What makes a better binder for a Methanoculleus polyprenyl synthetase family protein?

The target is a polyprenyl synthetase family protein from Methanoculleus, and the binder is a small 81-residue protein.

Target sequence: MWGIRPAVNRRIAETAGSDADIDPGVLPLLLKGKRMRAGLLLYIHAGLAPPAAAPTRQALDLACAVELAHAASLILDDMLDGDTARRGGAPPSHHLTRGGDGRAVLDAVGILSLPPYALAAPYGAGYVTMLASVQRKMARGVVWEMFGGPDLPPADLYDAVVARKTGCLFSLAAAWGGHGDGGEEDAIVAAFGEF
Starting binder sequence: DDDDDDDDDIRIIAEAYAALSRVLDEGGDLEAFERAAEQAKENVSREFLDFFLEFLEENWGDDDDDELNRLLRILFRVFRR

Co-folded model of the target and the binder:
Amino acid sequence: MWGIRPAVNRRIAETAGSDADIDPGVLPLLLKGKRMRAGLLLYIHAGLAPPAAAPTRQALDLACAVELAHAASLILDDMLDGDTARRGGAPPSHHLTRGGDGRAVLDAVGILSLPPYALAAPYGAGYVTMLASVQRKMARGVVWEMFGGPDLPPADLYDAVVARKTGCLFSLAAAWGGHGDGGEEDAIVAAFGEF
Amino acid sequence: DDDDDDDDDIRIIAEAYAALSRVLDEGGDLEAFERAAEQAKENVSREFLDFFLEFLEENWGDDDDDELNRLLRILFRVFRR
Repeated sequence: MWGIRPAVNRRIAETAGSDADIDPGVLPLLLKGKRMRAGLLLYIHAGLAPPAAAPTRQALDLACAVELAHAASLILDDMLDGDTARRGGAPPSHHLTRGGDGRAVLDAVGILSLPPYALAAPYGAGYVTMLASVQRKMARGVVWEMFGGPDLPPADLYDAVVARKTGCLFSLAAAWGGHGDGGEEDAIVAAFGEF
Repeated sequence: DDDDDDDDDIRIIAEAYAALSRVLDEGGDLEAFERAAEQAKENVSREFLDFFLEFLEENWGDDDDDELNRLLRILFRVFRR
């Protein structure tokens, strides 16, 4: 089995590290992490590929896009935690994007915009559309968690927030890992039900 | 047709994977992770369980995160029984 973490980290460094519009100070944040979301995408990709096949460039680029969307969400979460949680500890991402809430928002915007144009668009408008849908749902999940959501019993509200904040990005990873060279919608996409 | 069984196996494993990740990220529901692991053990072919365990070991087996290592040990124990 090929190692996915170094490959994903190299692709992130290539995409964001050479981009003149990405602040070098955020690169350590982007290279930090266990790559669990990229891992799901690449696990599914490997499970549906011929034995011993290396990941396609497309699968690696899409895995990188998922991780960058996740990294941007962490920058925004750190900013919001500082406002509402009275800093339940200063996580490393908060440290690296110091410069106040405005700086964190601008850094996150730069990172959120990179996957659609650099990593998804080369493979088709459908990938851009799915990424945009997930990013909007993730933002809405955070809004519900922090600023008020539907009037639901607590367990139902928790599930609704988790589905938007976290679940839809895993669903995107599964859908992209299961996406072959065309054909019918995969059972994997239907099982996650997030598009 | 017969390929539908492989898609179901991958789907069930992917749910266990997502549950593991949520525990790591948010301190999520450990009971949900354990249920997903048991469902994969009961419903997924040995071939796909072994592939999943190999994938996890290769990518995260040497990680120094204590909680990740604890969760992996639970998963290995459930699947190997």

Every structure and every effect on binding described here is computed from models, and none has been tested in the laboratory.

What happens if the binder's first helix takes three substitutions at once, D6F, Y17L and L24Y? In the starting design, D6 and L24 have no steady contact with the target, while Y17 packs on the target's M36 and L40 and hydrogen-bonds to their backbone. The trio is a better predicted binder and becomes the running best. F6 now packs on the target's I44, L48 and G178, L17 on L40 and F170, and Y24 on K34. The whole pose shifts too, so no single substitution can claim the gain, though added greasy contact probably helps.

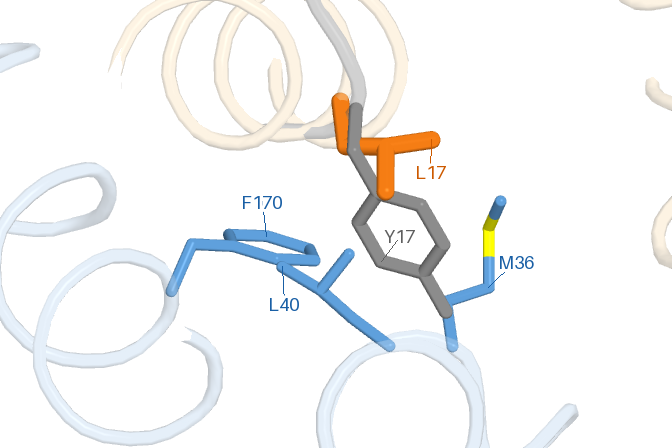
Y17L on the binder, with the old side chain in gray, the new one in orange and the target's M36, L40 and F170 in blue. Each close-up shows one of several predicted models, with close polar atoms joined by dashes; the discussion ignores those that don't recur across predictions.

Can the binder's charged and aromatic contacts be swapped by E26D, W60Q and D63K? On helix 1, E26 forms a salt bridge with the target's K165, though the acidic D77 and E145 are close. On helix 3, W60 packs on R5 and M36 and hydrogen-bonds to the backbone of K34. In the loop after it, D63 forms salt bridges with R5 and K34. Together, the three are predicted to diminish binding greatly, and the model finds no reliable pose. One likely problem is K63, which brings a positive charge toward two others.

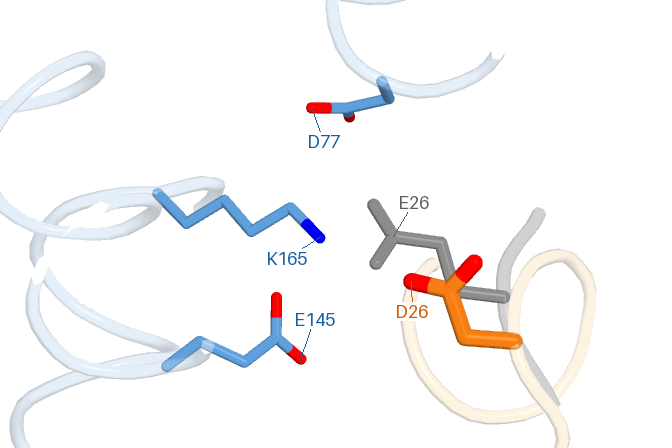
E26D on the binder, near the target's D77, E145 and K165.

What does one extra bit of side chain do in A14T? A14, on helix 1, packs on the target's F170. The predicted effect is close to neutral, and the running best stays as it was. T14 keeps F170 and adds L40 and A174, but F6 loses G178, I10 loses A174 and D7 loses its hydrogen bond to H179. The gains and losses may roughly cancel.

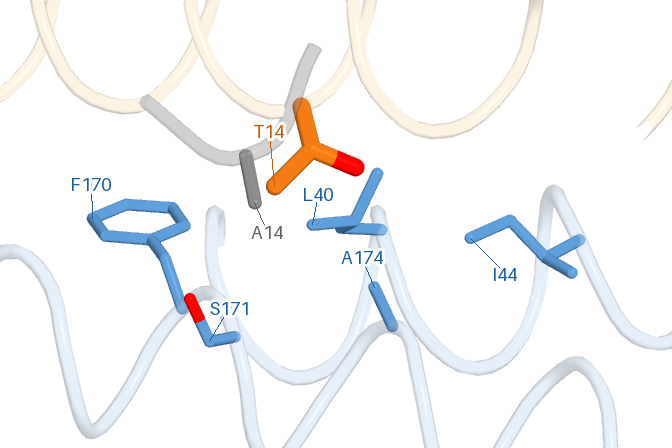
A14T on the binder, with the target's L40, I44, F170, S171 and A174.

How does the interface take L20I, F52K and E67Q? L20, on helix 1, packs on the target's M36. F52, on helix 3, packs on Y43, and its backbone also hydrogen-bonds to that residue. E67, on helix 4, has no steady contact. This step ranks far lower than the running best, which is kept, and no dependable pose emerges. Trading an aromatic ring for a charged lysine beside Y43 is a plausible cause, but the three substitutions are not separated.

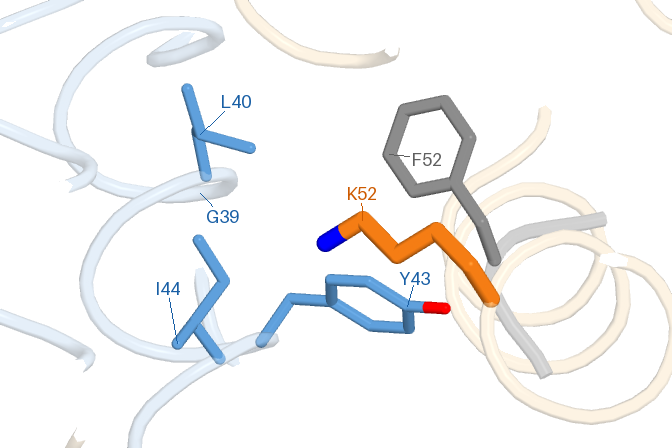
F52K on the binder, near the target's G39, L40, Y43 and I44.

What if D25Y, D29G and F55Q arrive together? D25, on helix 1, forms a salt bridge with the target's R37. D29, in the following loop, packs on Y158 and hydrogen-bonds to it through its backbone. F55, on helix 3, packs on I4 and Y43. The set is expected to reduce affinity sharply, again without a trustworthy pose, so it is dropped. It removes a charge that pairs with R37 and puts a polar side chain where a greasy one sat; either could contribute.

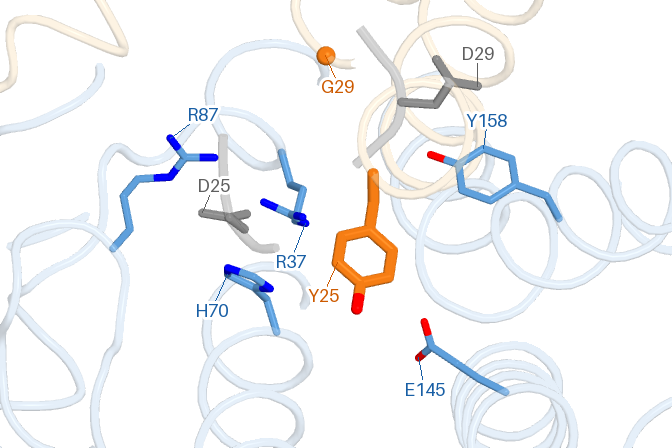
D25Y and D29G on the binder, with the target's R37, H70, R87, E145 and Y158.

Do E15K and N59Q change anything? E15, on helix 1, has no steady target contact. N59, on helix 3, packs on the target's I4, and its backbone hydrogen-bonds to R5. The pair is predicted to boost binding, and both substitutions are carried forward. Yet K15 still touches nothing steadily, and Q59 keeps exactly the contacts of N59. Elsewhere, R11 gains a hydrogen bond to the backbone of A190, while D25 loses its salt bridge with R37. The contacts do not clearly explain the gain.

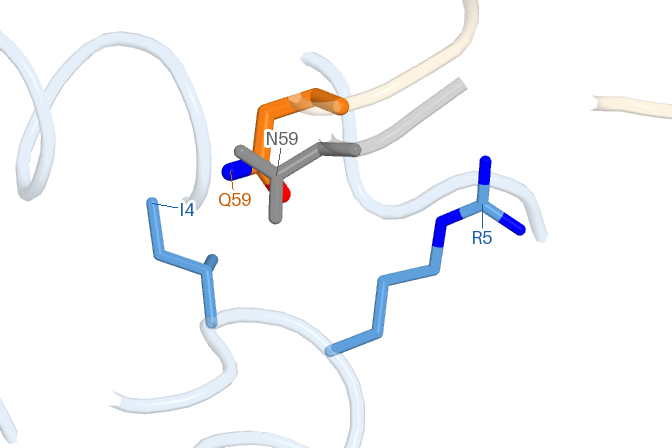
N59Q on the binder, beside the target's I4 and R5.

Is there room for more bulk on helix 1, with A14T and A18F? A14 packs on the target's F170, and A18 on T166 and F170. The predicted effect is strongly negative, and the running best stands. This happens even though F18 reaches V162, T166, G167, F170 and F195, and T14 gains contacts as well. D7 and F6 lose contacts further up the helix, so the large ring may cost more than it brings.

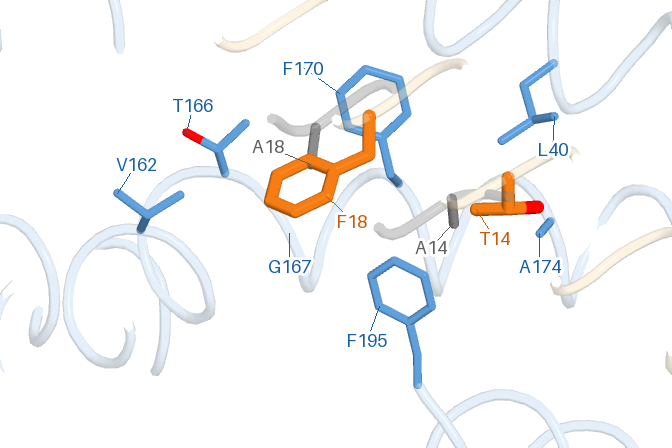
A14T and A18F on the binder, with the target's L40, V162, T166, G167, F170, A174 and F195.

Will a flexible greasy side chain serve as well as an aromatic one in F6M? F6, near the start of helix 1, packs on the target's L48 and G178. Alone, this substitution makes a poorer predicted binder, so F6 stays. M6 has no steady target contact, and R11 loses its hydrogen bond to the backbone of A190. The lost packing is the likely reason.

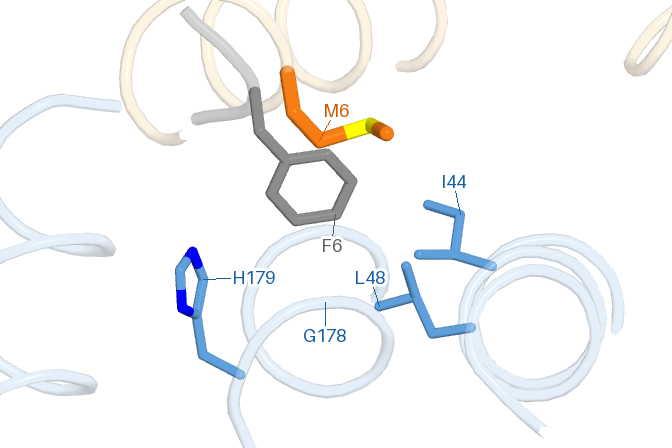
F6M on the binder, near the target's I44, L48, G178 and H179.

What follows from F6N, W60I and D63W? F6 packs on the target's L48 and G178; W60 packs on K34 and M36 and hydrogen-bonds to the backbone of K34; D63 forms salt bridges with R5 and K34. The trio ranks far below the running best and is set aside. N6 and I60 make no steady contact, and W63 packs on R5, K34 and M36 but has no charge to pair with the two basic residues. Lost packing and lost charge pairing both fit the result.

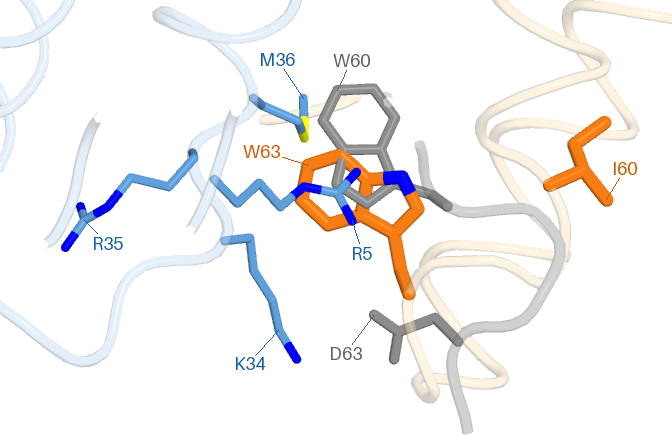
W60I and D63W on the binder, with the target's R5, K34, R35 and M36.

How does A18F fare beside V78I? A18 packs on the target's T166 and F170, while V78, on helix 4, has no steady contact. Binding is predicted to weaken greatly, and neither substitution is kept. F18 again gathers contacts, with V162, T166, G167, F170 and F195, while I78 still touches nothing steadily. Bulk at position 18 is the likelier culprit, though this pair cannot prove it.

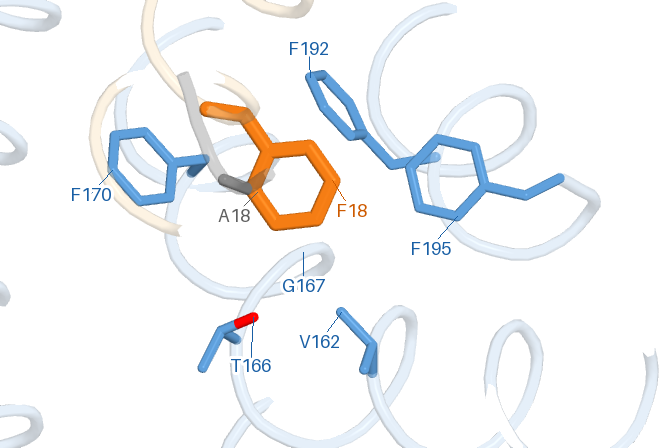
A18F on the binder, near the target's V162, T166, G167, F170, F192 and F195.

And what of A18F with R22H? A18 has the same two contacts as before. R22, one turn along helix 1, packs on the target's V162 and forms a salt bridge with E145, but lies close to the like-charged K165. The pair is expected to reduce affinity by a wide margin, leaving the running best in place. F18 packs on V162, T166, G167 and F170; H22 keeps V162 and hydrogen-bonds to Y158. Crowding by F18 could again be to blame, but H22 is not cleared by this step.

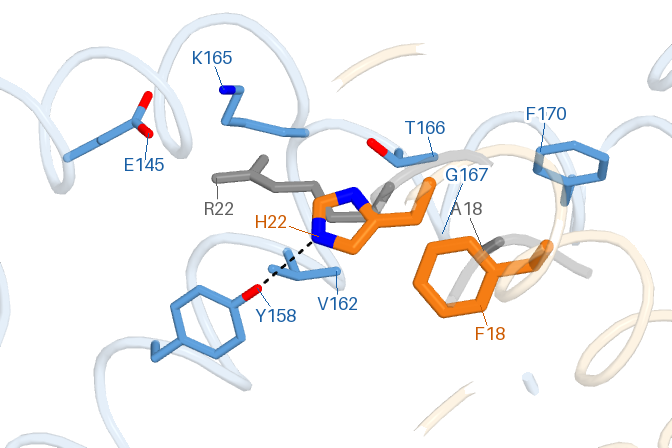
A18F and R22H on the binder, with the target's E145, Y158, V162, K165, T166, G167 and F170.

Does A14T do any better alongside D3E? D3, at the start of helix 1, has no steady contact, and A14 packs on the target's F170. The pair ranks lower, and both are left out. E3 remains without contact and T14 touches only F170, while R11 loses its hydrogen bond to the backbone of A190. Which substitution matters is unclear.

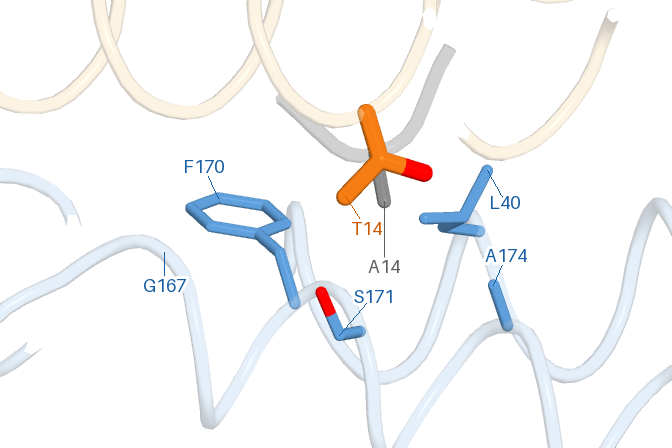
A14T on the binder, near the target's L40, G167, F170, S171 and A174.

Could a larger side chain in L17F offset a polar one in F51N? L17, on helix 1, packs on the target's L40 and F170; F51, on helix 3, packs on Y43, I44 and G47. The result is a poorer predicted binder, and L17 and F51 both remain. F17 adds M36 to its contacts, but N51 has only a slight touch on Y43. Less greasy packing at position 51 may explain it, though F17 could share the blame.

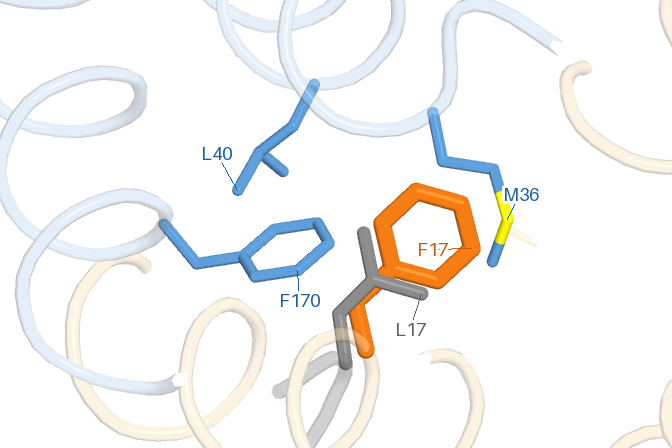
L17F on the binder, with the target's M36, L40 and F170.

What if F51N comes instead with R11A and A14T? R11, on helix 1, hydrogen-bonds to the backbone of the target's A190 and A191. A14 packs on F170, and F51 on Y43, I44 and G47. This time the predicted effect is positive, and all three substitutions join the running best. A11 packs on F192, T14 on L40, F170 and F192, and N51 still only grazes Y43. D25 also regains its salt bridge with R37. New packing around F192 may help, but the credit belongs to the trio.

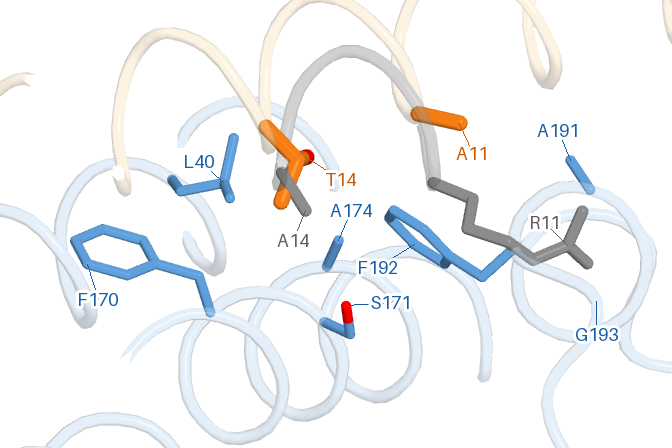
R11A and A14T on the binder, near the target's L40, F170, S171, A174, A191, F192 and G193.

Finally for position 22, what does R22H do alone? R22 packs on the target's V162 and pairs with E145, with K165's like charge nearby. The substitution is expected to enhance affinity, and H22 is carried forward. It packs on V162, K165 and T166 and hydrogen-bonds to T166. Giving up the salt bridge with E145 appears affordable, perhaps because arginine's full positive charge no longer faces K165.

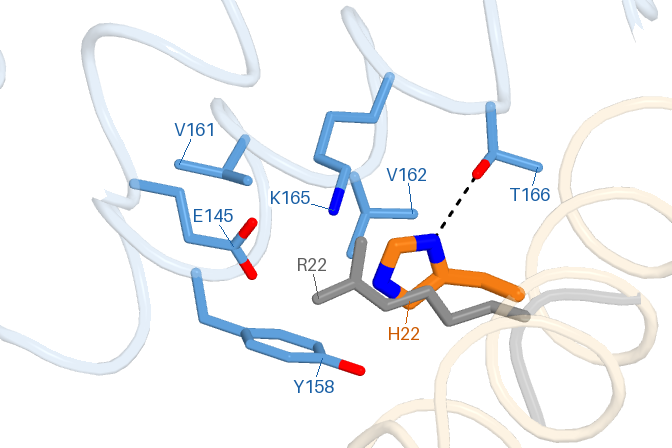
R22H on the binder, with the target's E145, Y158, V161, V162, K165 and T166.

This last running best is the overall best, and it ranks far higher than the starting design. It carries D6F, R11A, A14T, E15K, Y17L, R22H, L24Y, F51N and N59Q.

Final binder sequence: DDDDDFDDDIAIITKALAALSHVYDEGGDLEAFERAAEQAKENVSREFLDNFLEFLEEQWGDDDDDELNRLLRILFRVFRR

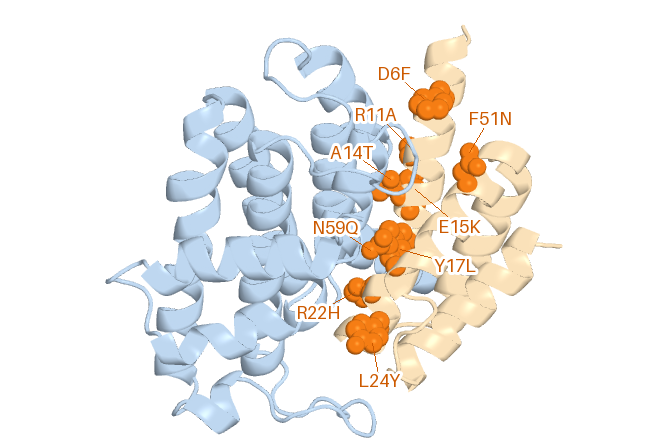
The whole final complex, with the target in pale blue, the binder in pale orange and the side chains that differ from the start as orange spheres.

What, then, does this target want from a binder? The predictions favor a first helix that is greasy but not bulky everywhere. Position 6 favors phenylalanine, since methionine alone does worse. Position 17 suits leucine against the target's L40 and F170, though its substitutions were never tested alone. Position 18 should probably stay small: phenylalanine appears in three sets, all far worse, despite its extra contacts. Position 14 accepts alanine or threonine, depending on its companions. At position 22, histidine beats arginine beside K165 and T166, provided position 18 stays small.

On helix 3, F52 and F55 offer greasy surface to the target's Y43, and W60 packs by M36; every set that replaced one of them fared far worse. Position 51 is less clear, since asparagine appears in one losing set and one winning set. Acidic side chains suit the basic patches: D25 faces R37, E26 faces K165, and D63 and D65 face R5 and K34. The predictions warn most against a positive or uncharged side chain at 63, a polar or charged one at 52 or 55, and a large ring at 18, though each of these was tried only in company.